Nanobody edits against a DUF2384 domain-containing protein

The starting design was a nanobody of 115 residues, modelled with all three CDR loops against a largely helical face of a DUF2384 domain-containing protein from Pseudomonadota.

Target sequence: MNYKRIFLAGPLERIRMVKEGLPAAQAKQIIADLDMPINTAGWLVHVPVSTFNRKVKNSEVLAPDVSERFLGLAKLIGQVQAMVEESGNPEGFNAKLWTARWLNEPLPAFGGAAPVELMDTMEGQALVSTTLARMQSGAYA

Starting design: EVQLVESGGGLVQAGESLRLSCAASGSNSSIFYGGWYRQPPGKQREGVAAILGGGGADYAESVKGRFAISKANAKNTVYLQMNSLRPEDTAVYYCKVWIGNEWYWGQGTQVTVSS

Predicted structure:
């Protein structure tokens, strides 16, 4: 999966991806890339683990609301990758690993909450993305 | 092997300033994420400030406007400028950095602010 392309996609292209439904196999790849426990993923995207596993086995696409939450995670990985490329060329930097670890890192701006705690809503995903962008650009909160 | 050297702590009076430094050595990679944390006496460790590679920063509400975090791009060093210090800023200050695809913690430096 090309996370940077998902991040850089226009809003109409992302809306199309949501409406078509994300293949469950691609969502499984996102979970693996983030080293995310399956129960956390189920909680975050509002899908029972058994339902998710069946859809992977049967090569099904996810419902639009579930797809949108997974695309938000993919977009966040892509955002980190773009940030690393803009900050110079830190050869060997692992954007997936950093994102996986940072999602669990309590932040001052979140009152000690970790970003992963906010990713289960679209407003929370927007807040996490905006906070990360602000930190990259040099603007204060 | 990555090593962090923290410096700049000490005893100061309220209203004075200190500048903490956290220099990383032993890696060819640059610091991507730098943070400062503090542990006040008898309390849990809390986040103070964090900075990314682009120079953008995030702060706890209690230090906004008084503290400034910065990073030297080529020096693998993160700084915390602490102005208008108050007795409640008294704590052991720790740096935490992401470098070489791993987290590293400093050993801590004491900051004591007397009234």
């Amino acid at each position: 999966m090309n996370y940077k392309r998902i991040f850089l996609a226009g809003p109409l292209e992302r809306i199309r991806m949501v409406k078509e439904g994300l293949p469950a196999a691609q969502a499984k790849q996102i979970i693996a890339d983030l080293d995310m426990p399956i129960n956390t993923a189920g909680w975050l995207v509002h899908v029972p683990v058994s339902t998710f596993n069946r859809k992977v086995k049967n090569s099904e696409v996810l419902a639009p609301d579930v797809s949108e939450r997974f695309l938000g995670l993919a977009k966040l990985i892509g955002q980190v990758q773009a940030m690393v490329e803009e900050s110079g060329n830190p050869e060997g930097f692992n954007a997936k690993l950093w994102t996986a670890r940072w999602l669990n890192e309590p932040l001052p701006a979140f009152g000690g909450a970790a970003p992963v705690e906010l990713m289960d809503t679209m407003e929370g995903q927007a807040l996490v993305s905006t906070t990360l962008a602000r930190m990259q650009s040099g603007a204060y909160a | 092997e990555v090593q962090l050297v923290e410096s700049g702590g000490g005893l100061v009076q309220a209203g004075e300033s200190l500048r903490l430094s956290c220099a990383a050595s032993g890696s060819n990679s640059s610091i991507f994420y730098g943070g400062w944390y503090r542990q006040p006496p008898g309390k849990q460790r809390e986040g103070v400030a964090a900075i990314l590679g682009g120079g953008g920063a995030d702060y706890a509400e209690s230090v906004k406007g008084r503290f400034a975090i910065s990073k030297a791009n080529a020096k693998n060093t993160v700084y915390l400028q602490m102005n208008s210090l108050r007795p409640e800023d008294t704590a052991v200050y720790y740096c935490k950095v992401w470098i070489g695809n791993e987290w590293y913690w400093g050993q801590g430096t004491q900051v004591t602010v007397s009234s």

Numbering runs sequentially along each chain, without an antibody scheme. Nothing was measured: the structures were computed, and each effect on binding was a prediction drawn from the modelled interface.

In CDR1, binder F32 and Y33 lay on a hydrophobic patch formed by target V84, F93, W98 and W102. CDR2 ran alongside target R134 and M135, with binder L52 against target W98 and M135. In CDR3, the binder's own W98 met target L97, W98 and R101, while binder K96 and E102 formed salt bridges with target E105 and R101, respectively.

The first mutant carried D58V in CDR2, and predicted binding went up. The aspartate had made a salt bridge with target R134 and a hydrogen bond to the backbone of A109. Valine gave up both, kept the packing against target A109 and M135, and added L107. These nonpolar neighbours probably suited a small hydrophobic side chain better than a charge that had to shed water. This mutant became the incumbent, the best design so far and the base for further edits.

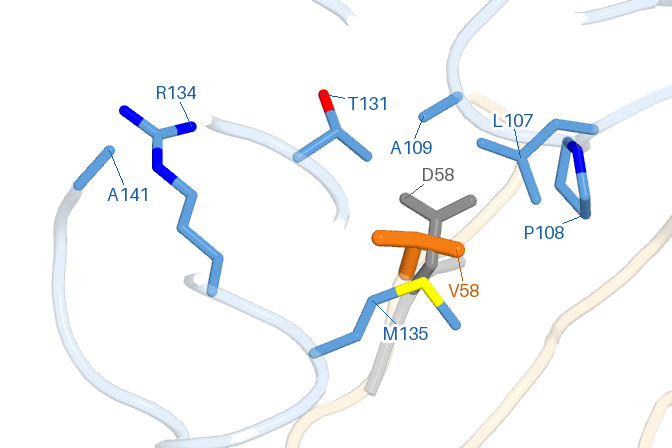
D58V near target L107, A109, R134 and M135, with the old side chain in gray, the new one in orange and target residues in blue. In every panel, a dashed line is a polar contact in that particular model; a bond that most other predictions lack is treated as absent in the text.

Our model estimated that Y33T, G54S and N101S together greatly diminished binding. Threonine still touched target W98 and hydrogen-bonded to it, but lacked the tyrosine's reach to W102 and M135. Binder S101 lost the asparagine's hydrogen bonds to the backbone of target G92 and N94. Binder S54 gained a bond to the backbone of target Q136, and the nanobody shifted on the target. No single edit could be blamed.

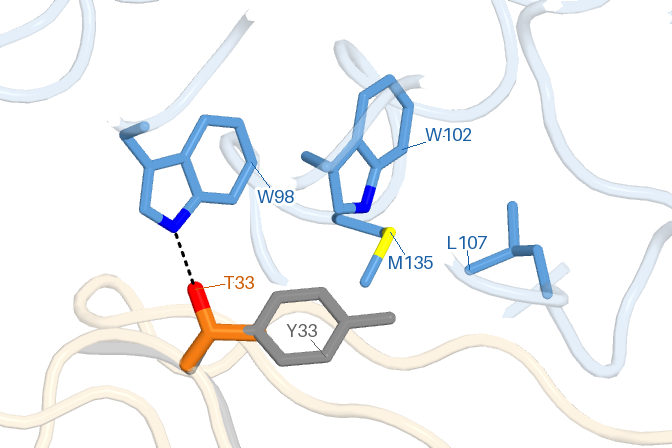
Y33T with target W98, W102, L107 and M135.

Swapping in I51F, G54S and G55H was predicted to leave a much weaker binder. The three original CDR2 residues had only grazed the target around M135 and Q136, so their contacts did not explain why the mutant could not be placed reliably. Larger side chains may have disturbed the shape of the loop.

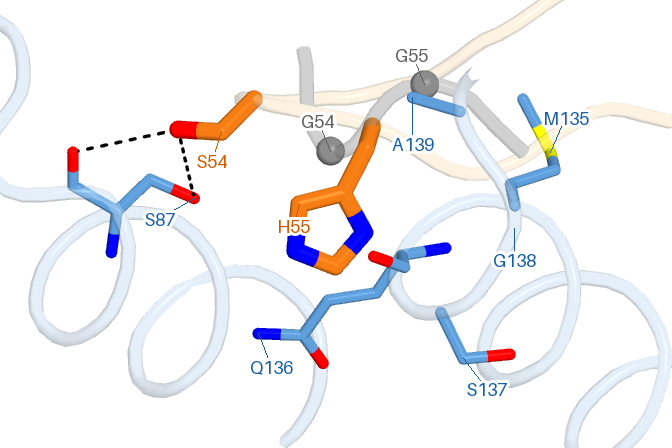
G55H and G54S beside target S87 and the stretch from M135 to A139.

With F32Q, L52P and G54S, predicted binding went down sharply. Binder F32 had rested on target V84, F93 and W98, and binder L52 on target M83, W98, M135 and Q136. No dependable bound arrangement emerged for the mutant. A polar glutamine and a backbone-restricting proline plausibly undermined two hydrophobic anchors at once, though the three edits were not separated.

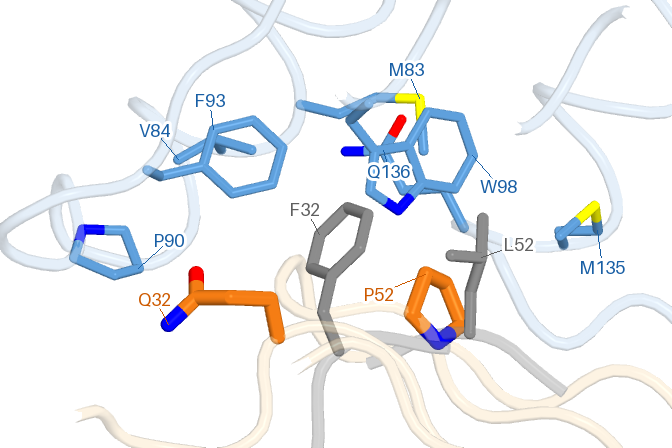
L52P and F32Q among target M83, V84, F93, W98 and M135.

By our model's estimate, F32L alone greatly diminished binding. Leucine kept contact with target V84 and F93 but not W98. Elsewhere, binder Y59 picked up target Y140, and binder N101 stopped packing against target N94. Hydrophobicity alone seemed insufficient at position 32, where a broad aromatic ring could span more of the patch.

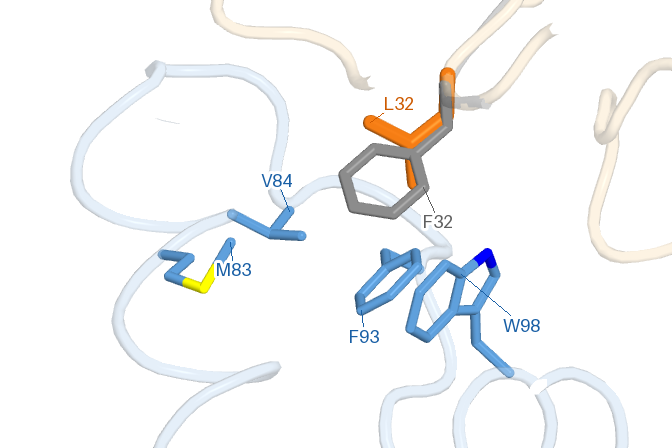
F32L with target M83, V84, F93 and W98.

Introducing F32M, Y59I and N101K gave what was expected to be a far weaker binder. Methionine lay against target P90 and F93, leaving V84 and W98, and lysine lost the asparagine's bonds to the backbone of target G92 and N94. New contacts from binder I59 and A57 to target Y140 apparently did not compensate. The incumbent still carried only D58V.

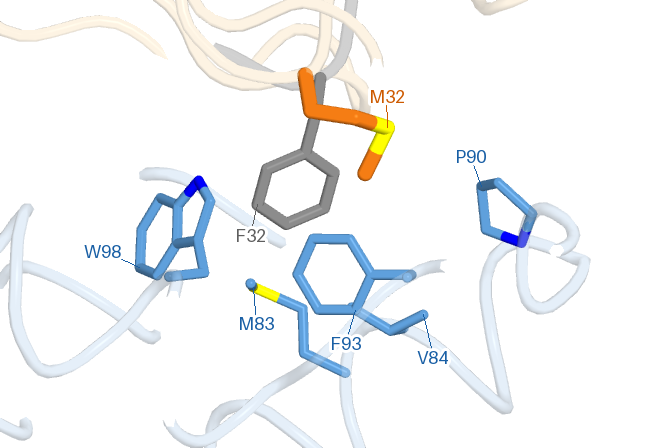
F32M with target M83, V84, P90, F93 and W98.

For F32W, A57G and W103F, computed binding went up. Tryptophan at 32 kept all the phenylalanine's partners and added target M83. Binder F103 held on to target E105 and also met R101, while binder G57 only brushed target R134. CDR2 adjusted too: binder L52 traded target M83 and Q136 for L132, and replaced binder G56 as the backbone partner of target M135. Fuller coverage of the hydrophobic patch may have helped, but the gain belonged to the set, and all three edits entered the incumbent.

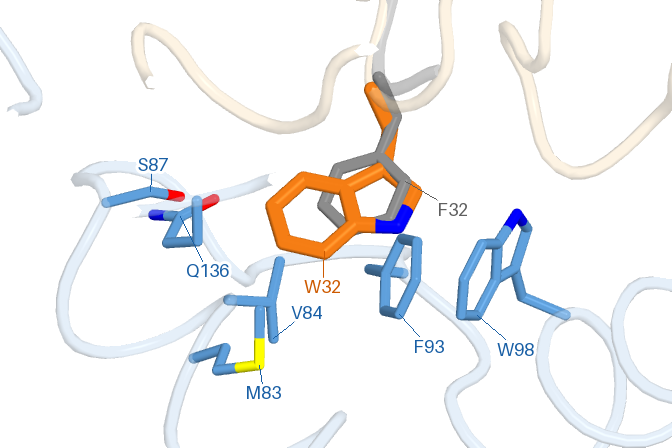
F32W among target M83, V84, S87, F93 and W98.

Our model estimated that G53K boosted binding. Glycine had made only glancing contact with target Q136, whereas lysine lay against target S87 and hydrogen-bonded to the backbone of G88. Its long chain and terminal amine probably suited this spot, where a target helix gave way to a loop. Nearby, binder L52 and G54 engaged target Q136, and binder G56 regained its backbone bond with target M135. The edit was carried forward.

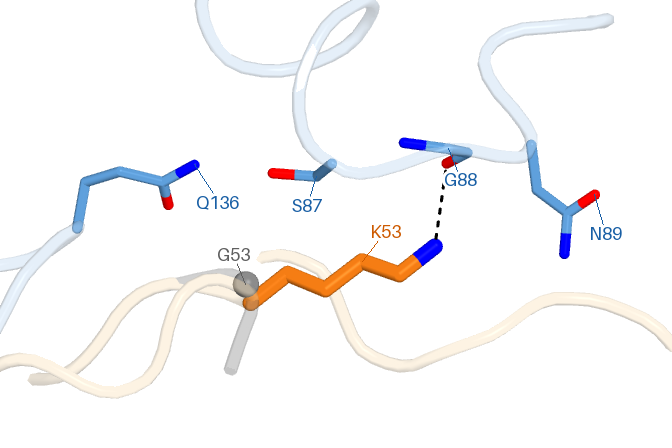
G53K near target S87, G88, N89 and Q136.

Swapping in G56L was predicted to make the nanobody a weaker binder. Glycine had formed backbone hydrogen bonds with target M135 and Q136, and leucine bonded to the backbone of R134 instead. Binder G54 and G57 lost their bonds to target Q136 and R134, respectively. The close backbone pairing likely depended on glycine's small size and flexibility, and the incumbent was kept.

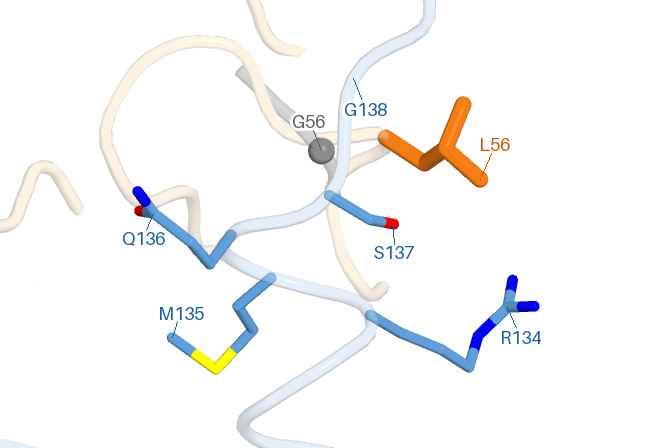
G56L along target R134 to G138.

With W32Y, modelled binding went down. Tyrosine still covered target V84, F93 and W98 but missed M83, as phenylalanine had. This single edit suggested that the larger double ring fitted the patch better, so W32 stayed in the incumbent.

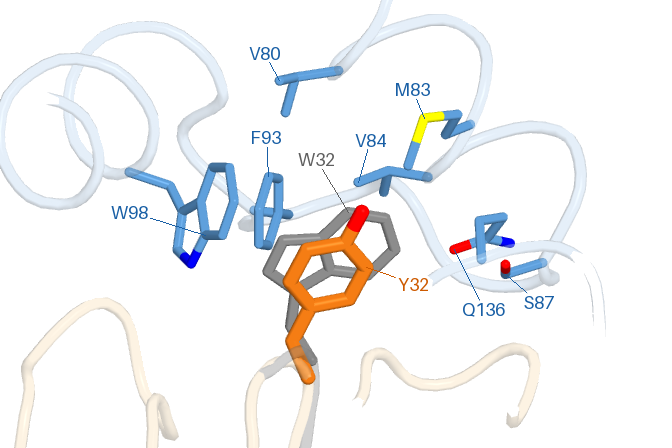
W32Y among target V80, M83, V84, F93 and W98.

In our model's estimate, F103N left binding about the same. The phenylalanine's packing against target R101 and E105 gave way to a hydrogen bond with E105. A few packing contacts changed elsewhere, including the loss of that between binder Y33 and target W102. This charged part of the target seemed to accept either a ring or a polar amide. Without a clear gain, the incumbent retained F103.

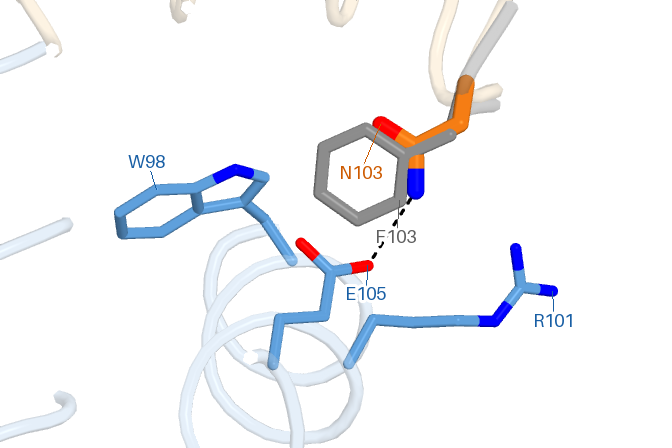
F103N with target W98, R101 and E105.

Putting in Y33D, K96M and N101S was expected to leave a far weaker binder. The mutant had no trustworthy position on the target, so only the old contacts could be read. The edits replaced a ring lying on target W98, W102 and M135 with a charge, removed the salt bridge to target E105, and shortened the side chain that had bonded to target G92 and N94. Any of these could have contributed.

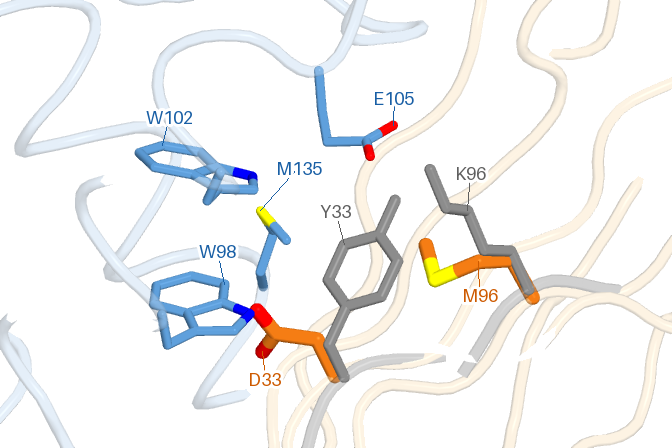
Y33D and K96M, with the mutant laid onto the earlier design's pose, beside target W98, W102, E105 and M135.

After the single edit W98V in CDR3, predicted binding fell steeply. The binder's tryptophan had stretched across target L97, W98 and R101, and with valine the complex could no longer be modelled with confidence. A short branched side chain presumably could not cover that length of helix, which pointed to this tryptophan as a main anchor.

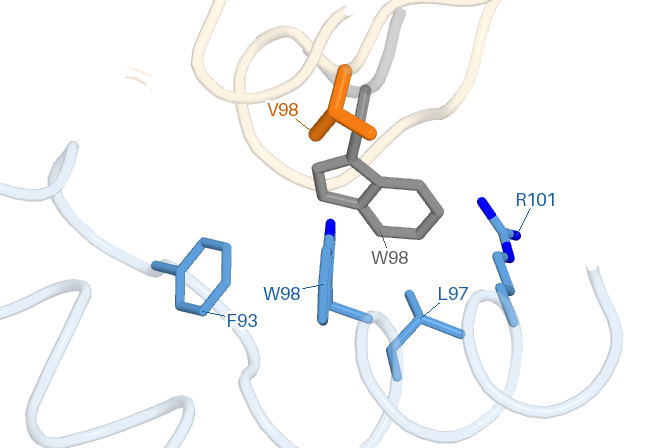
Binder edit W98V with target F93, L97, W98 and R101.

Our model estimated that L52S severely diminished binding. Leucine had nestled among target W98, L132, M135 and Q136, whereas serine kept only M135, through packing and a hydrogen bond to its backbone. Binder G55 and G57 also lost their backbone bonds to target Q136 and R134. The leucine seemed both to fill a hydrophobic hollow and to hold CDR2 in register.

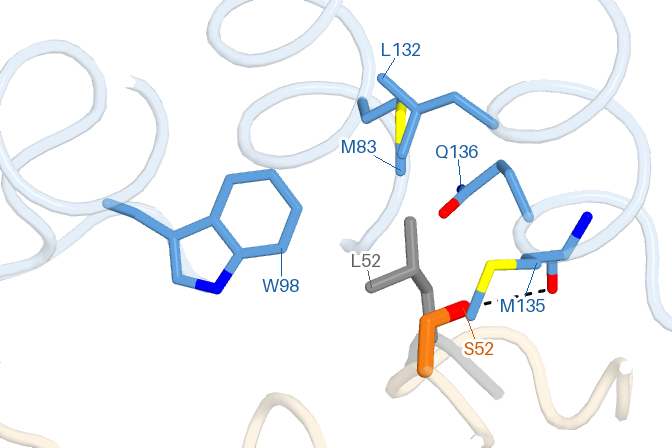
L52S among target M83, W98, L132, M135 and Q136.

Swapping in I51V, G54S and G57N left a much weaker binder in the prediction. Position 51 had little contact with the target before or after. Serine hydrogen-bonded to target Q136, but asparagine lost the glycine's backbone bond with target R134, and binder G55 lost its bond with target Q136. Replacing loop glycines again coincided with poorer backbone pairing, although the individual effects were unresolved.

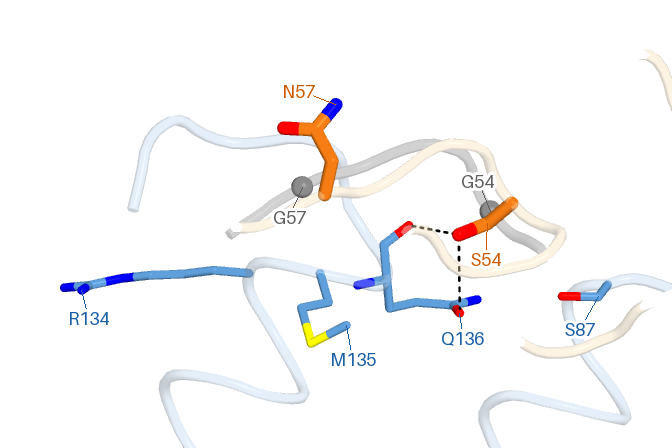
G57N and G54S near target S87, R134, M135 and Q136.

With G54R, G56A and N101D, computed binding dropped a long way. Arginine engaged target S87 in place of Q136, alanine lost the backbone bonds with target M135 and Q136, and neighbouring binder G57 let go of target R134. Aspartate lost the bonds to target G92 and N94, perhaps because its side chain, unlike asparagine's, cannot donate a hydrogen bond to a backbone carbonyl. The damage could have come from either loop.

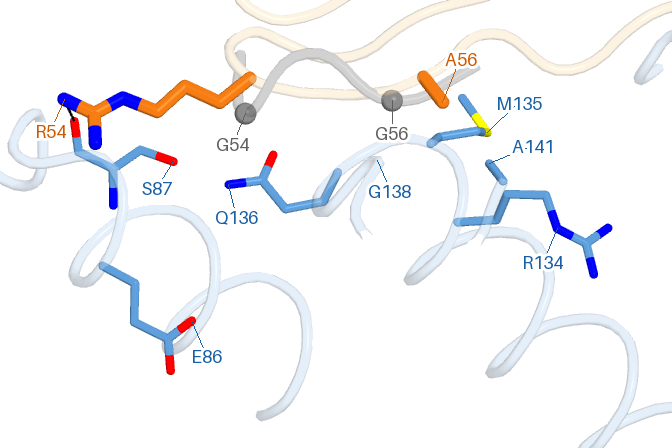
G56A and G54R near target E86, S87, R134, M135 and Q136.

Our model estimated that L52R greatly diminished binding. Arginine touched target M83, M135 and Q136 and hydrogen-bonded to S87 and the backbone of M135 and Q136, but it left target W98 and L132. Binder G54, G55 and G57 all lost backbone bonds. As with serine here, polar contacts appeared to be a poor exchange for leucine's hydrophobic fit and the loop pairing that went with it.

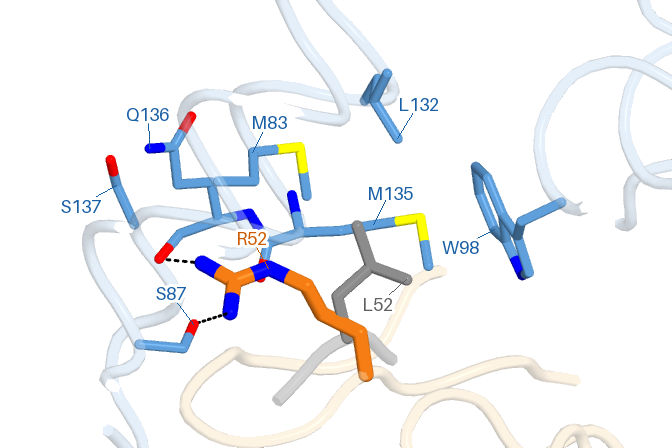
L52R among target M83, S87, W98, L132, M135 and Q136.

The best design overall carried F32W, G53K, A57G, D58V and W103F. It was predicted to bind far better than the start, and its interface was modelled with confidence.

Final design: EVQLVESGGGLVQAGESLRLSCAASGSNSSIWYGGWYRQPPGKQREGVAAILKGGGGVYAESVKGRFAISKANAKNTVYLQMNSLRPEDTAVYYCKVWIGNEFYWGQGTQVTVSS

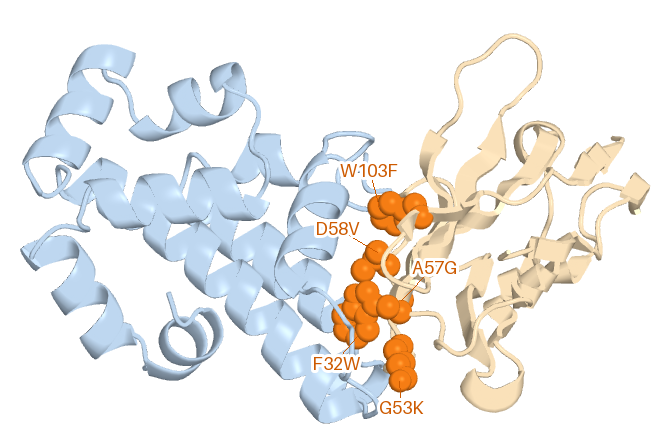
The whole final complex, with the target in pale blue, the binder in pale orange and the side chains that differ from the start as orange spheres.

The predictions favored a binder that covered the hydrophobic surface around target W98: tryptophan at binder positions 32 and 98, leucine at 52, and valine rather than aspartate at 58, beside target A109 and M135. Binder Y33 belonged to the same cluster, though it was only changed in combination. In CDR2, they favored lysine at 53 reaching target S87 and G88, followed by glycines at 54 to 57 whose backbone bonded to target R134, M135 and Q136. Of those glycines, only G56 was tested alone.

Around this core, the favored design kept binder K96 and E102 opposite target E105 and R101, and binder N101 against the backbone of target G92 and N94, although their separate contributions were not established. Binder position 103 tolerated either phenylalanine or asparagine. The edits to avoid, by these predictions, were those that shrank the aromatic anchors, put a polar or charged residue at 52, or added side chains to the glycine run.